Biochemist: The target is a Nanoarchaeota transcription regulator AsnC/Lrp ligand binding domain-containing protein.

Target sequence: MIEAYILVNVKPGKEKDLVENLTKEIGNSLISADIVYGEYDVILKVRIESFNELRNTVVEKIRKLDYVERTITLIVAS

Starting nanobody, numbered sequentially: DVQLQESGGGLVQAGGSLRLSCAASGSVSDFIAMGWWRQAPGKEREFVARILSDGDTNLADSVKGRFTISIDSAENTLALQMNRLKPEDTAVYYCFAIGYRTYWGQGTQVTVSS

In silico complex, binder last:
Amino acid sequence: MIEAYILVNVKPGKEKDLVENLTKEIGNSLISADIVYGEYDVILKVRIESFNELRNTVVEKIRKLDYVERTITLIVAS
Amino acid sequence: DVQLQESGGGLVQAGGSLRLSCAASGSVSDFIAMGWWRQAPGKEREFVARILSDGDTNLADSVKGRFTISIDSAENTLALQMNRLKPEDTAVYYCFAIGYRTYWGQGTQVTVSS
């Protein structure tokens, strides 16, 4: 298992839409979701089996959403 | 600020049942989702169950068929019904709620003796 933070920018007003979508799509992997102020709009923490699964199952699903503008993935060092 | 308070933990024999409750200071209908994570001594935290505002539920494979998650809007509480408990269910159970941010309770101890 690995943990990662995903920092996401979305179109204005789509922060809750992102959180709602991810809660449905990756709910078992989603540790936390926080809507924040700053350079990014949403901070996600996820727990998943492998880096390949993180990229293919989580990051790709986020990037497919038409209101997602930018993502950065930070893998928790272990 | 939202506060979550768990109750209903305790000591139970294997095969027994417990019902955990989580009281929220805000309306449970205002959250996108609520649920439970657990952490056993020396182990990483583990997802248990989540219920969404539309009533859809997700449970971990290890608890499917034994645990049920529900919201009681009249009592403004989240509940976890835990049946056919096993020693490996022994953990601190944390209530969570997702709104603008993720809120966590302080945890309640569940101990299942063999």

Structural biologist: All structures and binding effects here are computed, not measured in a laboratory.

Biochemist: What happens when the nanobody's Asn58 goes to Pro, Arg101 to Tyr and Thr102 to Phe?

Structural biologist: This mutant is predicted to destabilize the complex greatly, leaving no reliable pose. Originally, CDR2's Asn58 grazes target Asn28, while CDR3's Arg101 rests against target Asp34. Thr102 lies against target Ser32 and hydrogen bonds with Ala33 and Asp34. Phenylalanine lacks its hydroxyl, which may matter, but these changes cannot be separated.

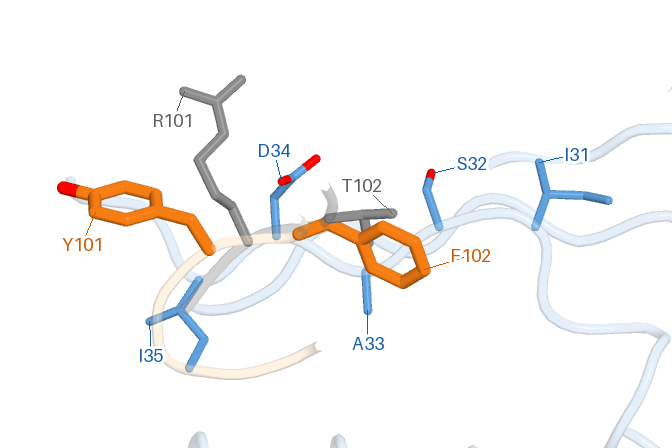
Thr102 to Phe and Arg101 to Tyr near target Ser32 to Asp34, with old side chains gray, new ones orange and target residues blue. Only one of the repeated predictions is pictured each time, with dashes for its possible hydrogen bonds; the text counts only contacts that most of the models share.

Biochemist: How about Phe31 to Leu with Tyr100 to Asn?

Structural biologist: The pair is predicted to stabilize the complex and becomes the running best. Position 31, in CDR1, has no lasting target contact either way, and CDR3's position 100 keeps its backbone hydrogen bond with target Ile35. The contacts don't explain the gain.

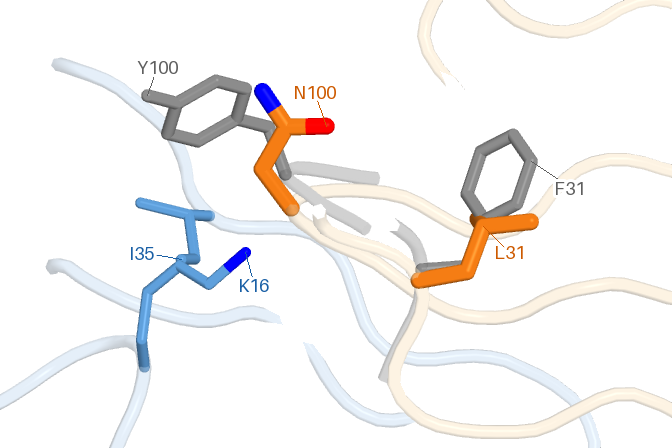
Tyr100 to Asn and Phe31 to Leu, with target Lys16 and Ile35.

Biochemist: And Asp54 to Trp?

Structural biologist: It is predicted to destabilize the complex severely, with no trustworthy pose. CDR2's Asp54 only brushes target Lys24. Losing a negative charge near that lysine, or adding bulk, could be responsible.

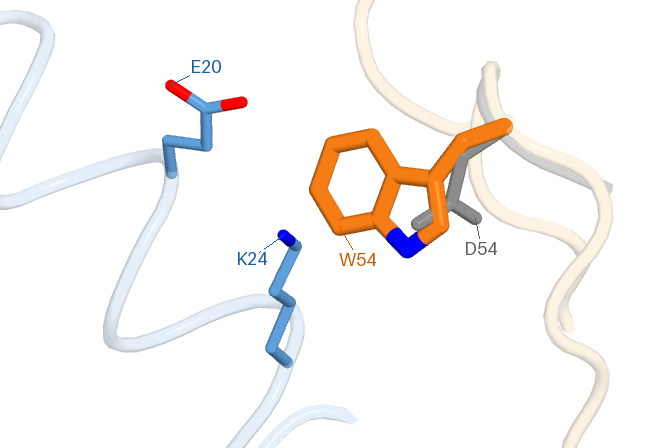
Asp54 to Trp, overlaid on the earlier pose near target Glu20 and Lys24.

Biochemist: What about Arg101 to Lys with Thr102 to Tyr?

Structural biologist: Together they are predicted to destabilize the complex sharply, and the pose becomes uncertain. Lysine retains the positive charge beside target Asp34, so I suspect the loss of threonine's bonding to the target strand, though neither change is isolated.

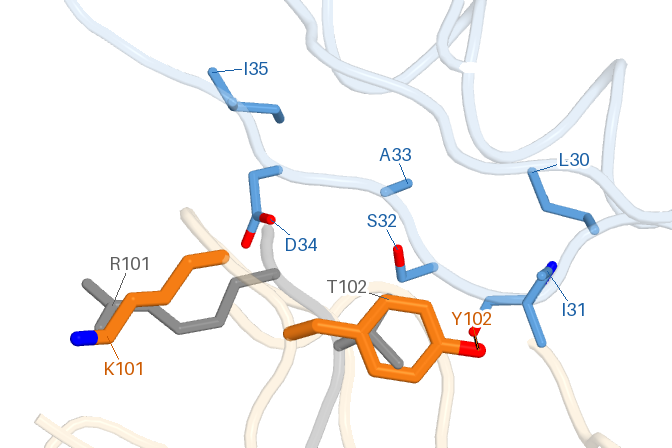
Thr102 to Tyr and Arg101 to Lys beside target Leu30 to Ile35.

Biochemist: What does Ile32 to Asp do?

Structural biologist: That is predicted to destabilize the complex greatly, and no clear pose emerges. CDR1's Ile32 sits against Val19, Glu20 and Thr23 on a target helix. Aspartate probably fails because it replaces nonpolar packing with a negative charge beside Glu20.

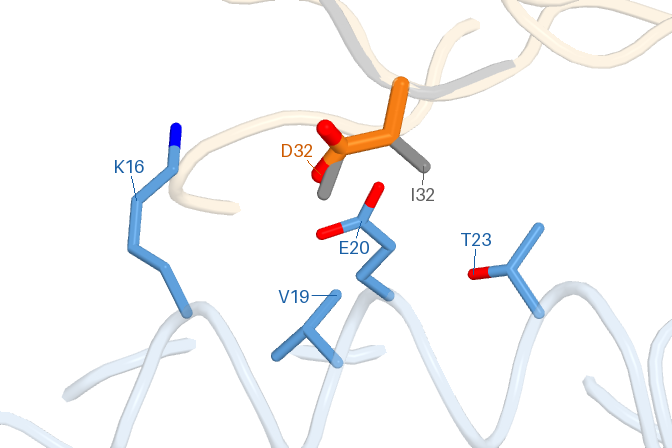
Ile32 to Asp, overlaid on the earlier pose near target Val19, Glu20 and Thr23.

Biochemist: Suppose Asp54 goes to His, Arg101 to Gln and Thr102 to Trp?

Structural biologist: The combination is predicted to destabilize the complex heavily, with no dependable pose. It removes the charges facing target Lys24 and Asp34, plus the hydroxyl directed at target Ala33. Any of these could contribute.

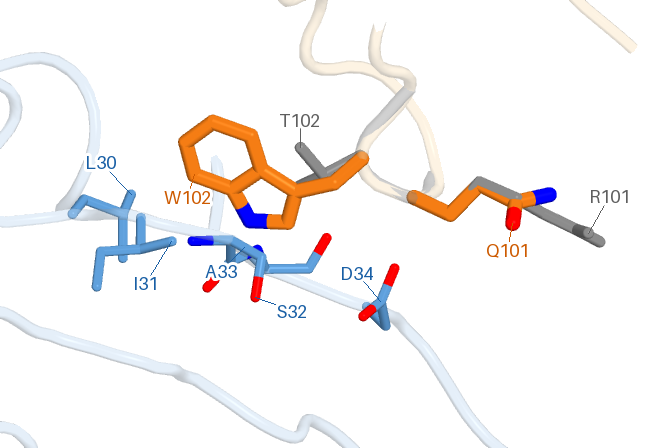
Thr102 to Trp and Arg101 to Gln, overlaid on the earlier pose near target Leu30 to Asp34.

Biochemist: And Ile98 to His with Thr102 to Tyr?

Structural biologist: These are predicted to destabilize the complex drastically, leaving its arrangement unresolved. CDR3's Ile98 lightly touches target Val19, Thr23 and Leu30, a largely nonpolar patch that may suit histidine poorly. Losing Thr102 could also account for it.

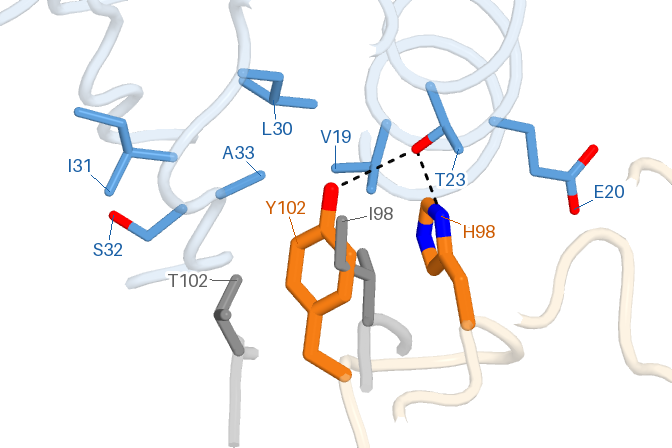
Thr102 to Tyr and Ile98 to His near target Val19, Thr23, Leu30 and Ala33.

Biochemist: How do Arg50 to Glu, Leu52 to Tyr and Asn100 to Gln fare?

Structural biologist: They are predicted to destabilize the complex greatly, with no credible pose. In CDR2, Arg50 hydrogen bonds to the backbone of target Thr23 and Lys24, and Leu52 leans on both residues. Asn100 pairs with target Ile35 through its backbone. Glutamate cannot donate arginine's hydrogen bonds, a plausible but unisolated cause.

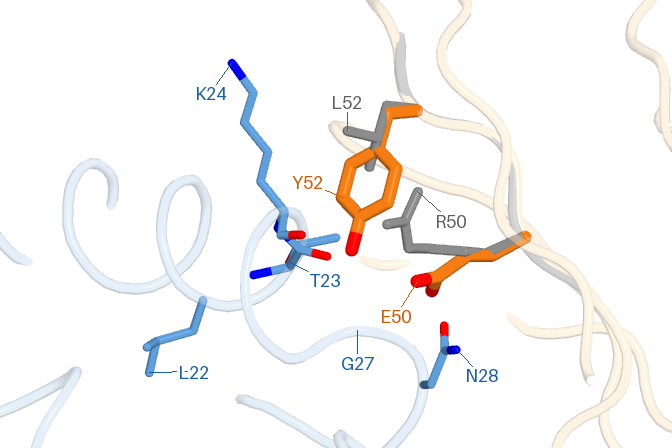
Leu52 to Tyr and Arg50 to Glu, overlaid on the earlier pose near target Thr23, Lys24 and Gly27.

Biochemist: What about Arg50 to Asn, Gly99 to Ser and Thr102 to Val?

Structural biologist: This mutant is predicted to destabilize the complex severely, and its placement is unreliable. Asparagine may be too short to reach the target helix, serine adds bulk where Gly99 skims target Val19, and valine keeps threonine's shape without its hydroxyl. Their individual effects are unknown.

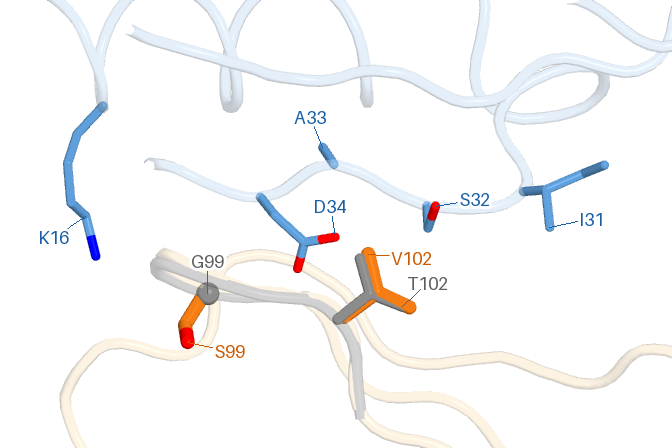
Thr102 to Val and Gly99 to Ser, overlaid on the earlier pose near target Lys16 and Ala33.

Biochemist: And Asp30 to Glu, Ile32 to Val and Ser53 to Lys?

Structural biologist: All three together are predicted to stabilize the complex, and they join the running best. CDR1's position 30 goes from grazing target Lys16 to hydrogen bonding with it through the nanobody backbone. Val32 keeps only the contact with target Glu20, but the nanobody's Ala33 and Ile98 now press against target Thr23. Position 53 makes no persistent contact either way. The smaller valine may let its neighbors settle closer, although no single change can be credited.

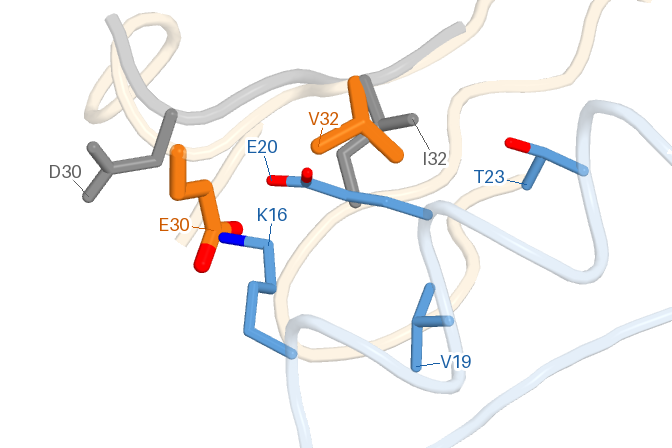
Ile32 to Val and Asp30 to Glu beside target Lys16, Val19, Glu20 and Thr23.

Biochemist: What does Asp54 to Trp do in this background?

Structural biologist: Again it is predicted to destabilize the complex greatly, without a settled pose. Aspartate's faint contact with target Lys24 doesn't by itself explain so large an effect.

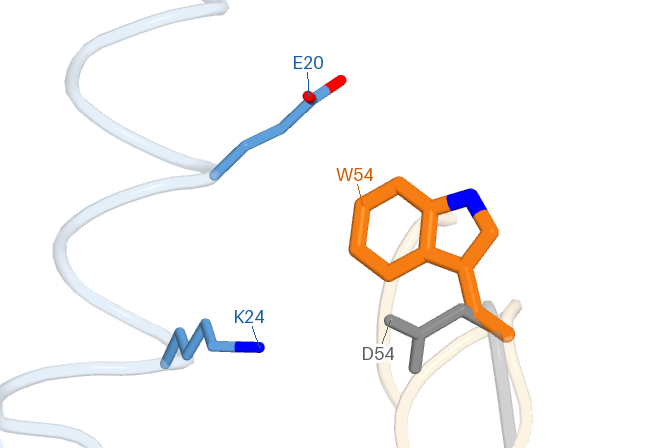
Asp54 to Trp, overlaid on the earlier pose beside target Glu20 and Lys24.

Biochemist: And Leu52 to Asp?

Structural biologist: Predicted stability is essentially unchanged, so Leu52 stays. Packing against target Thr23 and Lys24 gives way to a salt bridge with Lys24. The nanobody's Asp54 also bridges to that lysine, and Arg50 meets target Gly27. The new contacts seem only to offset the lost packing.

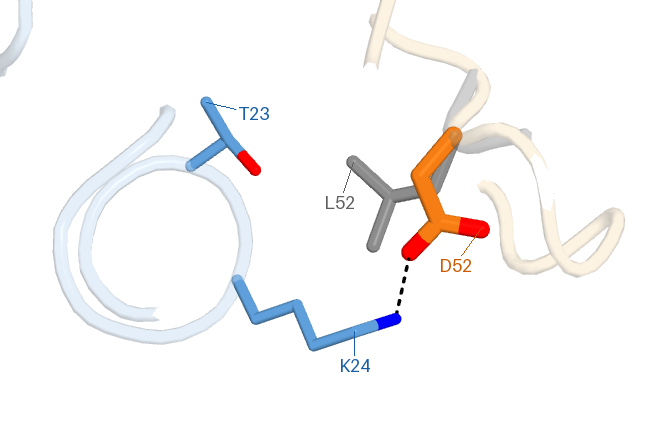
Leu52 to Asp beside target Thr23 and Lys24.

Biochemist: What about Asn100 to Ile?

Structural biologist: The change is predicted to destabilize the complex. In the running best, Asn100 now hydrogen bonds to target Lys16. Isoleucine loses that bond, while keeping the backbone pairing with target Ile35 and packing against it. Val32 gains contact with target Thr23, and Asp54 a salt bridge with target Lys24, but the polar bond apparently matters more.

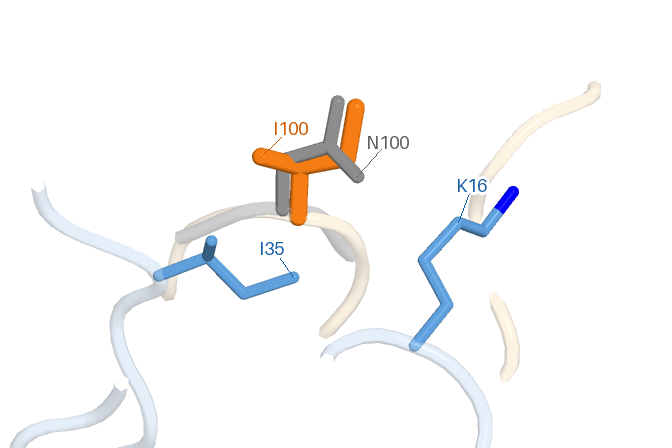
Asn100 to Ile near target Lys16 and Ile35.

Biochemist: How does Asn58 to Tyr fare?

Structural biologist: Tyrosine is predicted to stabilize the complex and enters the running best. It gives up asparagine's hydrogen bond to target Asn28, and only skims that residue and Lys24. However, the nanobody's Arg50 now bonds to Asn28 and lies against target Gly27, so the benefit may be indirect.

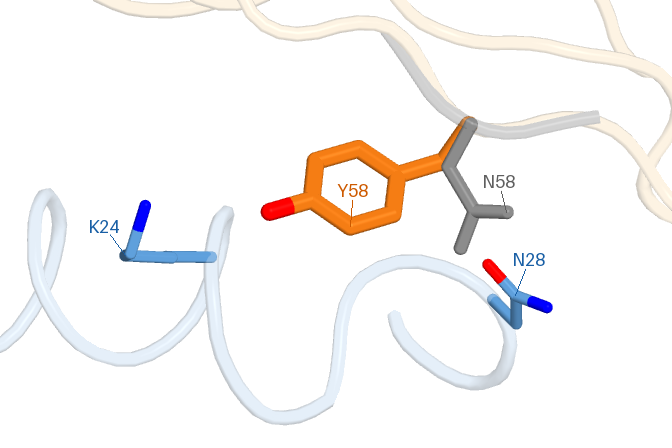
Asn58 to Tyr near target Lys24 and Asn28.

Biochemist: And Arg50 to Asn with Arg101 to Asn?

Structural biologist: The pair is predicted to destabilize the complex sharply, leaving no convincing pose. Arg50 spans target Thr23, Lys24, Gly27 and Asn28, while Arg101 rests on target Asp34. Short, neutral asparagines probably cannot reproduce that, though either change could dominate.

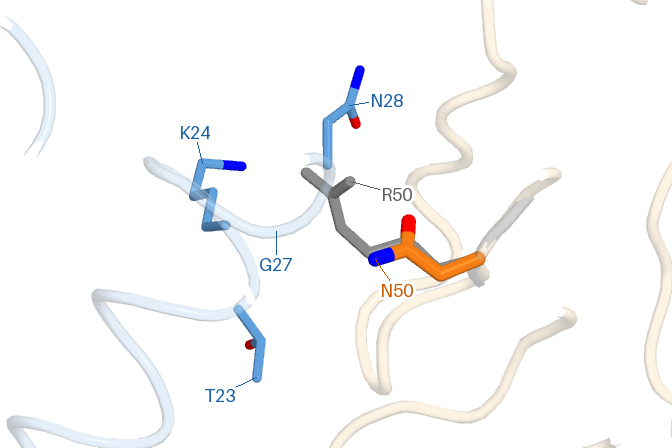
Arg50 to Asn, overlaid on the earlier pose near target Thr23, Lys24, Gly27 and Asn28.

Biochemist: What about Thr102 to Ile?

Structural biologist: This alone is predicted to destabilize the complex greatly, with the pose left undetermined. Isoleucine is branched like threonine but has no hydroxyl for the backbone of target Ala33. Every replacement tried here lacks that closely held hydroxyl, suggesting it anchors CDR3 to the strand.

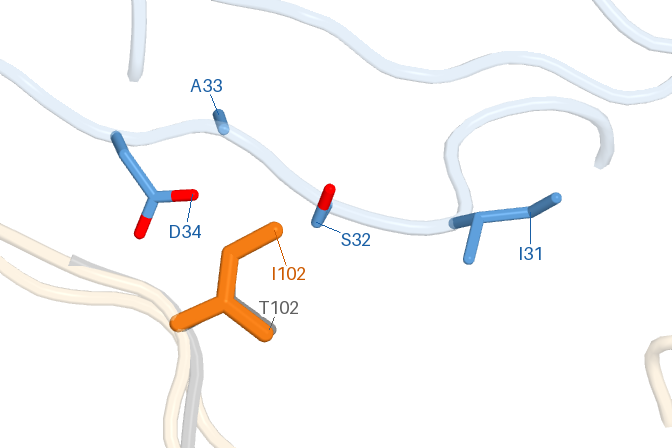
Thr102 to Ile, overlaid on the earlier pose beside target Ile31 to Asp34.

Biochemist: And Arg50 to Tyr?

Structural biologist: It is predicted to destabilize the complex severely, and no firm pose remains. Arginine's long, positive side chain can donate hydrogen bonds to both the target helix backbone and Asn28. Tyrosine, like glutamate and asparagine, presumably cannot match that.

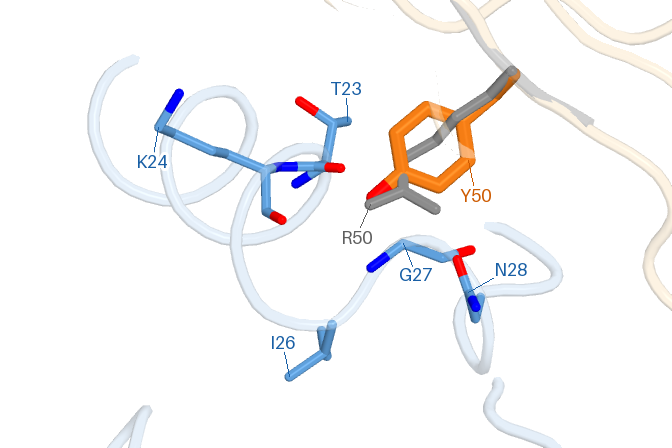
Arg50 to Tyr, overlaid on the earlier pose near target Thr23, Lys24, Gly27 and Asn28.

Biochemist: What does Tyr58 to Gln do?

Structural biologist: Glutamine is predicted to destabilize the complex, so Tyr58 stays. Gln58 sits more closely against target Asn28, but Arg50 loses its contacts with target Gly27 and Asn28. This supports the idea that tyrosine helps position the arginine.

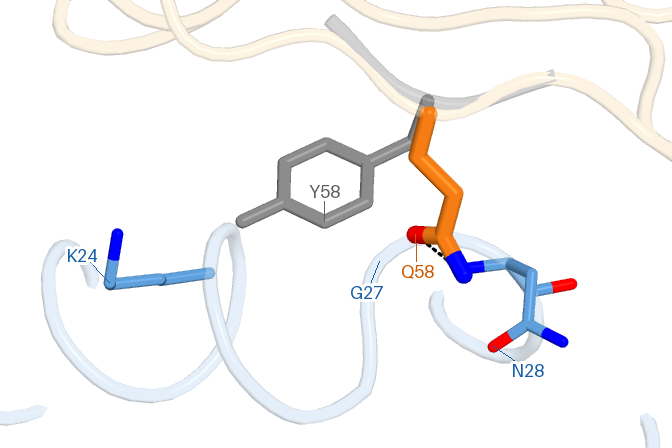
Tyr58 to Gln near target Lys24, Gly27 and Asn28.

Biochemist: Which design is best overall?

Structural biologist: The one carrying Glu30, Leu31, Val32, Lys53, Tyr58 and Asn100. Its modelled interface is confident, and it is predicted to form a far more stable complex than the starting nanobody.

Final sequence: DVQLQESGGGLVQAGGSLRLSCAASGSVSELVAMGWWRQAPGKEREFVARILKDGDTYLADSVKGRFTISIDSAENTLALQMNRLKPEDTAVYYCFAIGNRTYWGQGTQVTVSS

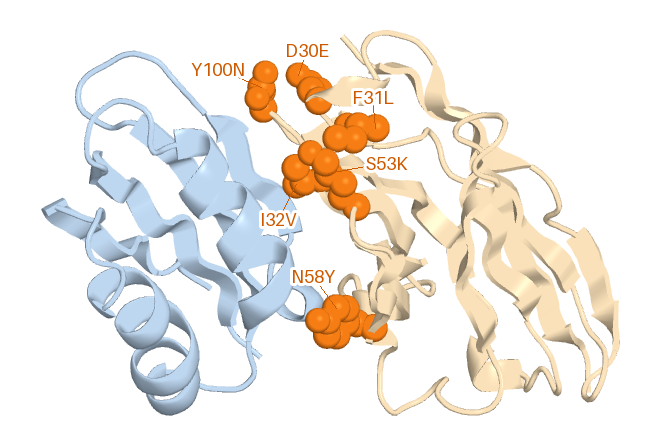
The final complex, with the target pale blue, the nanobody pale orange and changed side chains as orange spheres.

Biochemist: What does this target want from a binder?

Structural biologist: The predictions favor threonine at nanobody position 102, bonding to the target strand at Ala33, and arginine at 50, bonding to the helix backbone and Asn28, apparently helped by tyrosine at 58. They prefer an aliphatic residue at 32 and asparagine over isoleucine at 100, near target Lys16. Position 52 accepts leucine or aspartate against target Lys24.

Arg101 rests on target Asp34 but is never changed alone. Untested framework contacts complete the interface, with Trp37 and Trp104 on target Ile31, Phe47 on target Asn28, and Glu44 salt bridging to target Arg47.

The predictions argue against replacing Arg50 or Thr102, against aspartate at 32 and against tryptophan at 54.